# Redesigning a nanobody against microsporidian Rpb8

Our target is Rpb8, a small subunit of RNA polymerase, here from Microsporidia. The site is a surface of beta strands with an adjoining loop, offering charged, polar and hydrophobic side chains.

The target sequence: MQILVDTFRLSAIDKDGKLYSNVSRAHMESTDSSLVLDYNSVLCKLESGHTVEIRILKGFNDNIECHYLMHGKVYCVDNKGSRTILKASFGGLLLIIDSPREKINSIRDKDEITLALTFM

Our starting nanobody: QVQLQESGGGLVQAGGSLRLSCAASGRTISIFTLGWYRQAPGKERELVATIFIIGDEYYADSVRGRFTIARDNAKNTVYLQMNSLNPEDTAVYYCNARELATFDRPSEHYWGQGTQVTVSS

This is the structural model for those sequences.
């Protein structure tokens, strides 16, 4: 089940410096959402100015064509008025999404998720 | 905090042009994704145009080719140039600034008070 599908522009990579040698932090934005993602910079090469598709699915799903994929778990879902803040961890690589509430369907704390990234 | 003030709205004949301005104070606009939204009576607010931090632009289908968003960091101002206006463009237009999220805080959104654009046939 798809939780979120959207097109993001990479606004910054490692803007506050690197946290770890093989990990980069991407700051991304779509027309109505903001996303921060830690990713394996050896396996995934992103540049500021890239446009990427982000898909988040409930559970594991390997039937998706994508360029980079991670499995993780939601540890925070915070609904603040018309917006939802979702936080997840992929083995210590962190994700935060700030999105309109209606775009994040039926997600709960502790849900297992798949994040898939496709270069556009 | 950033404060946003729209100007440039008014009454214009169909086929005419208008330029909206949104002046920011308190913080530089270079760190924000900036957008114009509009709301007609009885309708929900809708996105019109976005200029991302990196300079990439997005336009709603209903305005593509007629409207242009532009950012002037030196004047701390974002503009919406509206050409070939028609009565369906009549709405209150709002400026929006959106800050990137961090792991310490969610994305902050700032809104102006709005400026009325009325297009007569």
């Amino acid at each position: 089940m798809q939780i979120l599908v959207d097109t993001f522009r990479l606004s910054a990579i490692d803007k506050d410096g690197k946290l770890y040698s093989n990990v980069s932090r991407a700051h991304m934005e779509s027309t109505d959402s903001s996303l921060v993602l830690d990713y394996n910079s050896v396996l995934c090469k992103l540049e500021s100015g890239h446009t990427v598709e982000i898909r988040i699915l409930k559970g594991f799903n390997d039937n998706i064509e994508c360029h980079y994929l991670m499995h993780g778990k939601v540890y925070c879902v915070d609904n603040k008025g018309s917006r939802t803040i979702l936080k997840a961890s992929f083995g210590g690589l962190l994700l935060i999404i700030d999105s309109p509430r209606e775009k994040i369907n039926s997600i709960r704390d502790k849900d297992e998720i798949t994040l898939a990234l496709t270069f556009m | 905090q950033v404060q946003l003030q729209e100007s440039g709205g008014g009454l214009v004949q169909a086929g005419g042009s208008l330029r909206l301005s949104c002046a920011a104070s308190g913080r530089t606009i270079s760190i924000f994704t900036l957008g114009w939204y509009r709301q007609a009576p009885g309708k929900e607010r809708e996105l019109v145009a976005t200029i991302f931090i990196i300079g990439d632009e997005y336009y709603a289908d209903s305005v593509r080719g007629r409207f242009t968003i532009a950012r002037d960091n030196a004047k701390n101002t974002v503009y919406l140039q509206m050409n070939s206006l028609n009565p369906e463009d009549t709405a209150v237009y709002y400026c929006n600034a959106r800050e990137l999220a961090t792991f310490d805080r969610p994305s902050e959104h700032y809104w102006g008070q709005g400026t009325q654009v009325t297009v007569s046939s």

Numbering runs sequentially along each chain, without an antibody scheme. Every structure and binding change here comes from computation, not experiment. Each trial mutates the running best, initially the starting nanobody.

## Trial 1: Ile53 to Asp, Ser107 to His

We begin with two loops. Ile53 in CDR2 touches the target's Glu29, and Ser107 in CDR3 touches its Asp98, each also making a backbone hydrogen bond. Computed binding goes down sharply, and no reliable complex emerges. Aspartate might repel Glu29, or histidine might crowd Asp98; we cannot separate them.

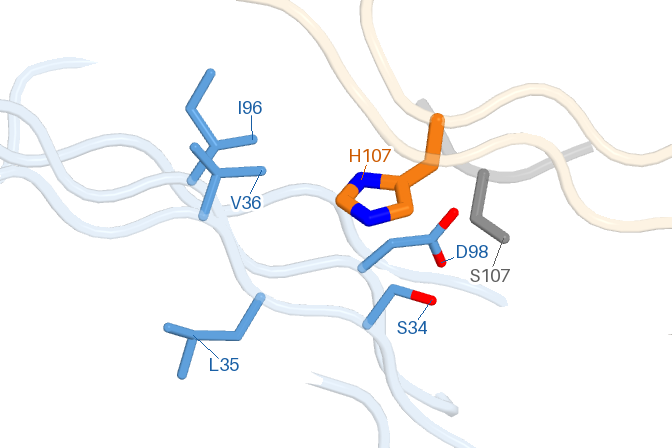
Ser107 to His near the target's Ser34 and Asp98, with the old side chain gray, the new one orange and target residues blue. Only one of the repeated predictions is pictured each time, with dashes for its possible hydrogen bonds; the description keeps to bonds found in a majority of the models.

## Trial 2: Phe52 to Ile, Ile54 to Thr

In CDR2, Phe52 lies across the target's Arg9, Glu29, Ser30 and Thr31, while Ile54 meets Arg9 and Gly49. This pair comes out far behind in the prediction, with its placement uncertain. Losing the broad aromatic ring is a plausible cause, though threonine may contribute.

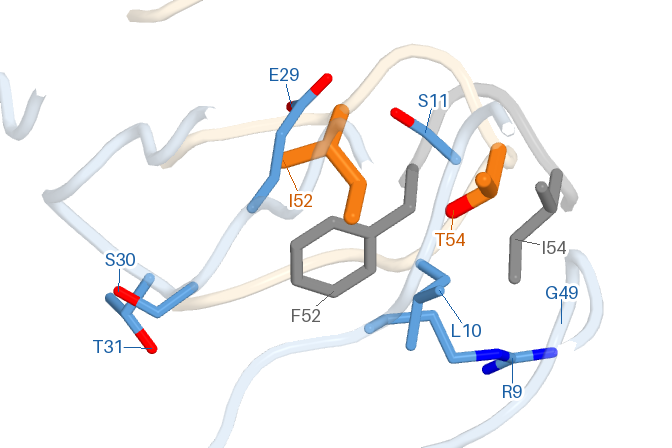
Phe52 to Ile and Ile54 to Thr, with the target's Arg9, Glu29, Thr31 and Gly49.

## Trial 3: Ser107 to Gly

Now we change only Ser107, the neighbor of the target's Asp98. Computed binding goes down, and the model cannot settle on a pose. Glycine could still make the backbone hydrogen bond, so the cost may be lost side-chain contact or a floppier loop.

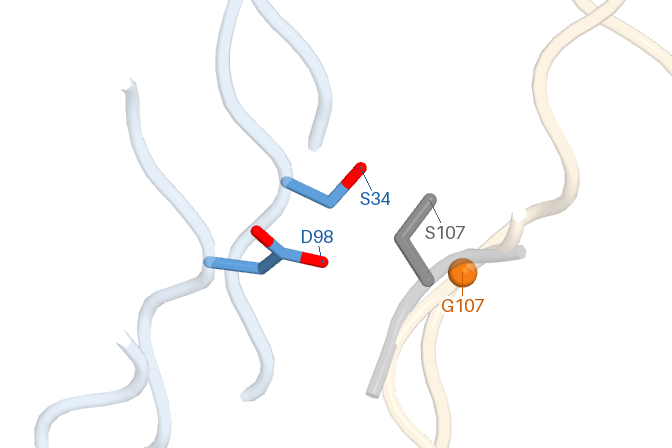
Ser107 to Gly beside the target's Ser34 and Asp98.

## Trial 4: Phe103 to Met

Phe103 in CDR3 rests on a largely hydrophobic target patch: Arg25, Val36, Leu94, Leu95 and Ile96. Methionine comes out ahead in the prediction and enters the running best.

It trades Leu95 for Leu37 and keeps the rest, perhaps because a flexible, unbranched chain fits more comfortably. Elsewhere, the binder's Arg98 gains a salt bridge to Glu29, and a hydrogen bond to the target's Ser34 passes from Ala101 to Ser107.

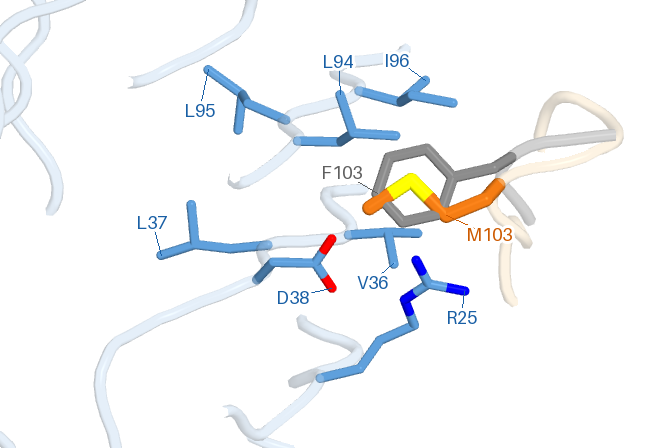
Phe103 to Met among the target's Arg25, Val36, Leu94 and Ile96.

## Trial 5: Ile53 to Lys, Leu100 to His

Ile53 now only grazes the target's Ser11 and Glu29, while Leu100 in CDR3 sits against Ser11, His27 and Glu29. Computed binding goes down a long way, leaving no trustworthy pose. Either polar newcomer could be responsible, and lysine's charge offers no apparent rescue despite the nearby glutamate.

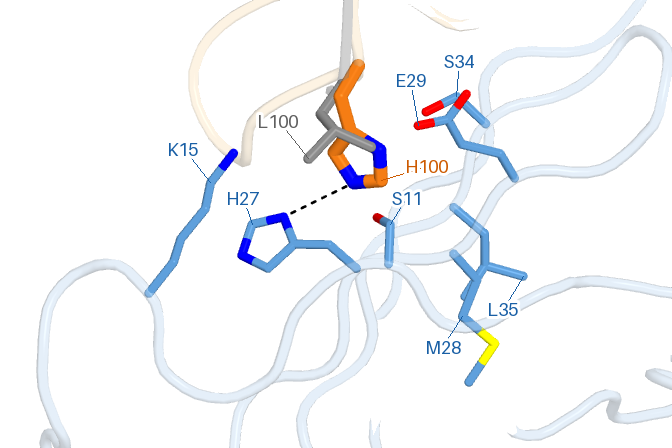
Leu100 to His, with the target's Ser11, His27 and Glu29.

## Trial 6: Ile54 to Asp, Asp56 to Ala, Ala101 to Val

Ile54 touches the target's Arg9 and Gly49, Asp56 forms a salt bridge with Arg9, and Ala101 makes a backbone hydrogen bond to His27. The combination comes out behind in the prediction.

Asp54 takes over the salt bridge, with Ala56 against Arg9. Val101 bonds through its backbone to the target's Ser34 and touches Leu35, Val36 and Asp98. Meanwhile Leu100 loses Ser11, Met103 loses Leu37, and Ser107 loses its bond to Ser34, so CDR3 may be accommodating the valine at a cost.

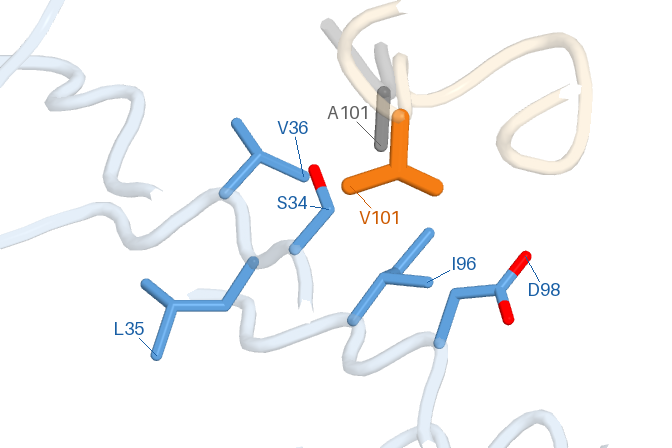
Ala101 to Val beside the target's Ser34, Leu35, Val36 and Asp98.

## Trial 7: Thr33 to Asn

Over in CDR1, Thr33 hydrogen-bonds to the target's Glu29. With asparagine, computed binding goes down steeply and the docking is uncertain. Asparagine can donate hydrogen bonds too, but its different shape may fit poorly here.

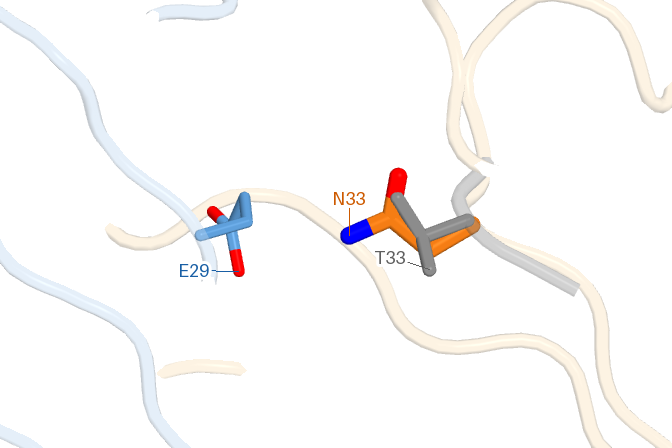
Thr33 to Asn near the target's Glu29.

## Trial 8: Leu100 to Gly

What happens if we strip away the leucine that touches the target's Ser11, His27 and Glu29? The design comes out far behind in the prediction, without a dependable pose. In this version of the loop, glycine probably removes packing that nothing else replaces.

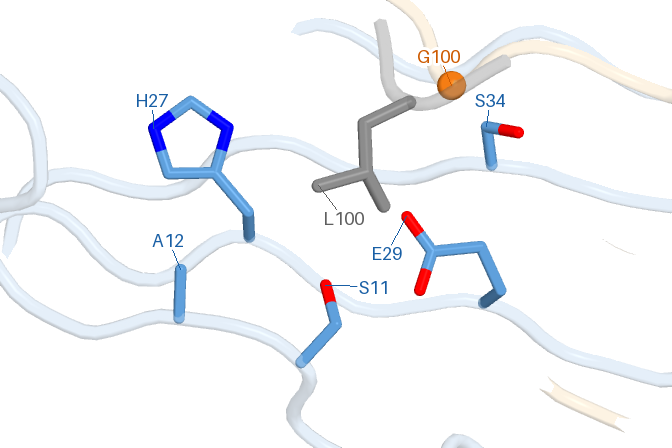
Leu100 to Gly, with the target's Ser11, His27 and Glu29.

## Trial 9: Phe52 to Tyr, Tyr58 to Ser

Phe52 spans the target's Arg9 and Glu29 through Thr31, and Tyr58, also in CDR2, leans on Thr31. Here computed binding goes down. Tyr52 keeps most of the packing and hydrogen-bonds to the Thr31 backbone, but Ser58 only brushes Arg9 and Thr31. The new bond may not repay the missing ring.

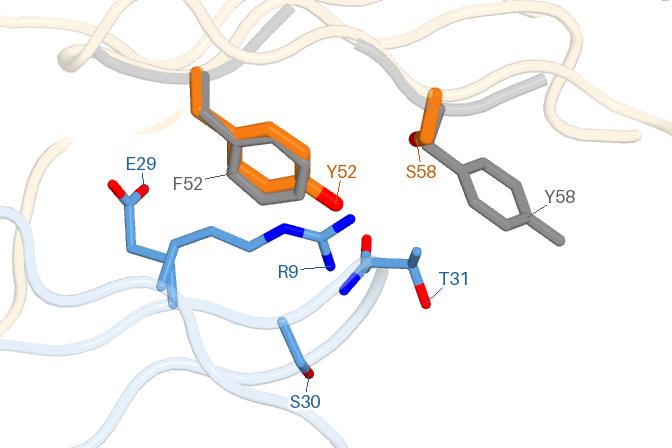
Phe52 to Tyr and Tyr58 to Ser around the target's Arg9, Glu29, Ser30 and Thr31.

## Trial 10: Phe52 to Ile, Asp56 to Pro, Arg98 to His

Phe52 covers the target's Arg9 and Glu29 through Thr31, and Asp56 pairs with Arg9. The binder's Arg98, in CDR3, pairs with Glu29 and hydrogen-bonds to the backbone of Ser30 and Ser33. The prediction puts this variant far behind and gives no credible pose. With a ring and both charged partners removed together, we cannot assign blame.

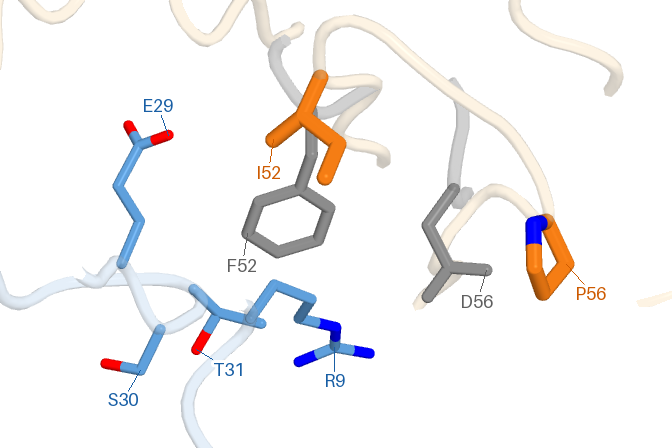
Phe52 to Ile and Asp56 to Pro, laid onto the earlier design's pose near the target's Arg9, Glu29, Ser30 and Thr31.

## Trial 11: Arg98 to Tyr

This time we alter only Arg98, which engages the target's Glu29, Ser30 and Ser33. Computed binding goes down heavily, and the pose becomes unreliable. The likely reason is that arginine supplies a positive charge and several hydrogen-bond donors at once, which tyrosine cannot.

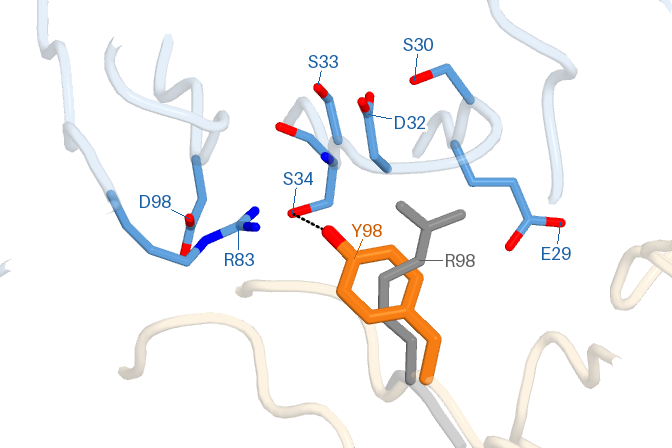
Arg98 to Tyr, with the target's Glu29, Ser30, Asp32 and Ser33.

## Trial 12: Leu100 to Asn, Met103 to Phe

Leu100 contacts the target's Ser11, His27 and Glu29, and Met103 occupies the patch around Val36. The pair comes out far behind in the prediction.

Asn100 hydrogen-bonds to Glu29 but leaves Ser11 and His27. Phe103 recovers its old contacts and adds a backbone bond to the target's Lys87, while Ala101 and Ser107 lose their bonds to His27 and Ser34. Trial 4 suggests that phenylalanine explains some of the drop; lost leucine packing may add to it.

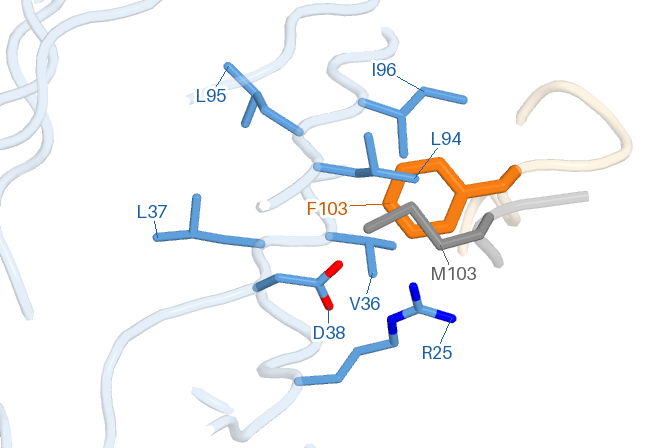
Met103 to Phe among the target's Arg25, Val36, Leu94 and Ile96.

## Trial 13: Ile54 to Asp, Leu100 to Gly, Ala101 to Val

Ile54 meets the target's Arg9 and Gly49, Leu100 meets Ser11, His27 and Glu29, and Ala101 bonds to His27. Computed binding goes up, and all three mutations join the running best.

Asp54 touches Gly49, and Gly100 makes little contact. Val101 hydrogen-bonds through its backbone to the target's Ser34 and nestles against Ser34, Leu35 and Asp98. The binder's Arg98 gains a bond to the Thr31 backbone, although Thr33 loses its bond to Glu29.

Remember that glycine alone was costly. Perhaps it lets the loop seat the valine, whose packing replaces leucine's, but no trial isolates that pairing.

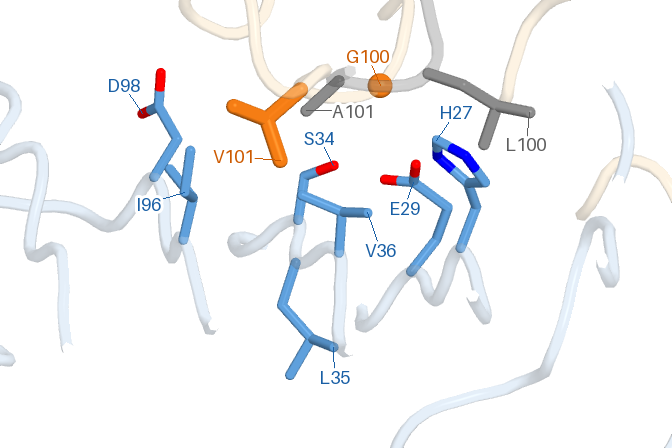
Ala101 to Val and Leu100 to Gly, with the target's Glu29, Ser34, Leu35 and Asp98.

## Trial 14: Asp54 to Asn, Met103 to Ile

Asp54 touches the target's Gly49, and Met103 lies on Arg25, Val36, Leu94 and Ile96. We see computed binding go down sharply, with no convincing placement. Branched isoleucine may fit the patch badly, or the lost charge near Arg9 may matter.

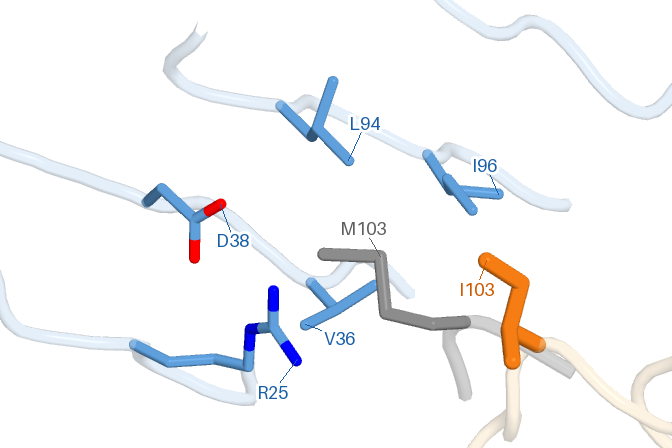
Met103 to Ile, laid onto the earlier design's pose by the target's Arg25, Val36, Leu94 and Ile96.

## Trial 15: Asp56 to Ala, Glu108 to Arg

Asp56 touches the target's Arg9 and forms a salt bridge with it, while Glu108 in CDR3 has no lasting target contact. This design comes out far ahead in the prediction and becomes the running best.

Ala56 stays against Arg9, which now pairs with Asp54, and Ser107 gains a hydrogen bond to the target's Asp98. Arg108 has no stable partner either, so contacts explain the gain only partly. Both mutations make the binder more positive, which may suit a site containing Glu29, Asp32 and Asp98.

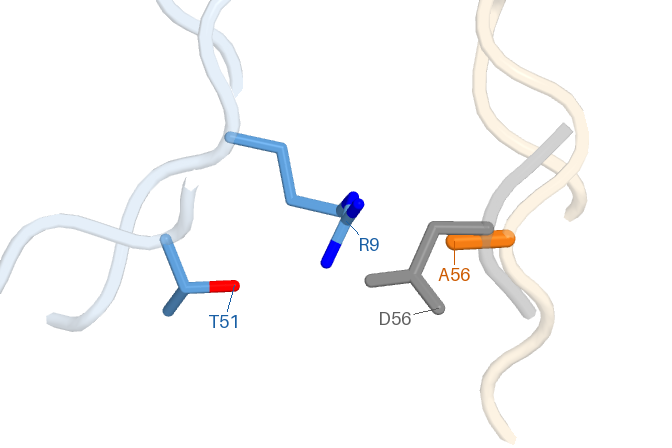
Asp56 to Ala beside the target's Arg9 and Thr51.

## What this target wants

The overall best carries Asp54, Ala56, Gly100, Val101, Met103 and Arg108. It comes out far ahead of the start in the prediction, with a confidently modelled interface.

Its sequence: QVQLQESGGGLVQAGGSLRLSCAASGRTISIFTLGWYRQAPGKERELVATIFIDGAEYYADSVRGRFTIARDNAKNTVYLQMNSLNPEDTAVYYCNAREGVTMDRPSRHYWGQGTQVTVSS

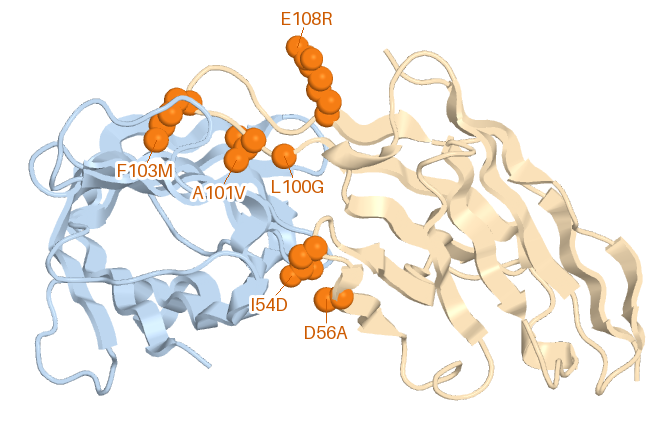
The final complex, with the target pale blue, the binder pale orange and side chains differing from the start as orange spheres.

The predictions favor arginine at binder position 98 to hold the target's Glu29 and the following loop. Along the strands, they favor flexible, hydrophobic Met103 on Val36, Leu94 and Ile96, Val101 with Gly100 beside Ser34, and small, polar Ser107 at the target's Asp98. In CDR2, they favor keeping aromatic Phe52 and Tyr58 around Thr31, and one acid, Asp54, facing Arg9, with Ala56 accompanied by Arg108 in CDR3.

They disfavor replacing Arg98, asparagine at 33, glycine at 107, and removing Leu100's side chain on its own. Above all, judge mutations in context: the three that come out behind together in trial 6 all belong to the design with the best predicted binding.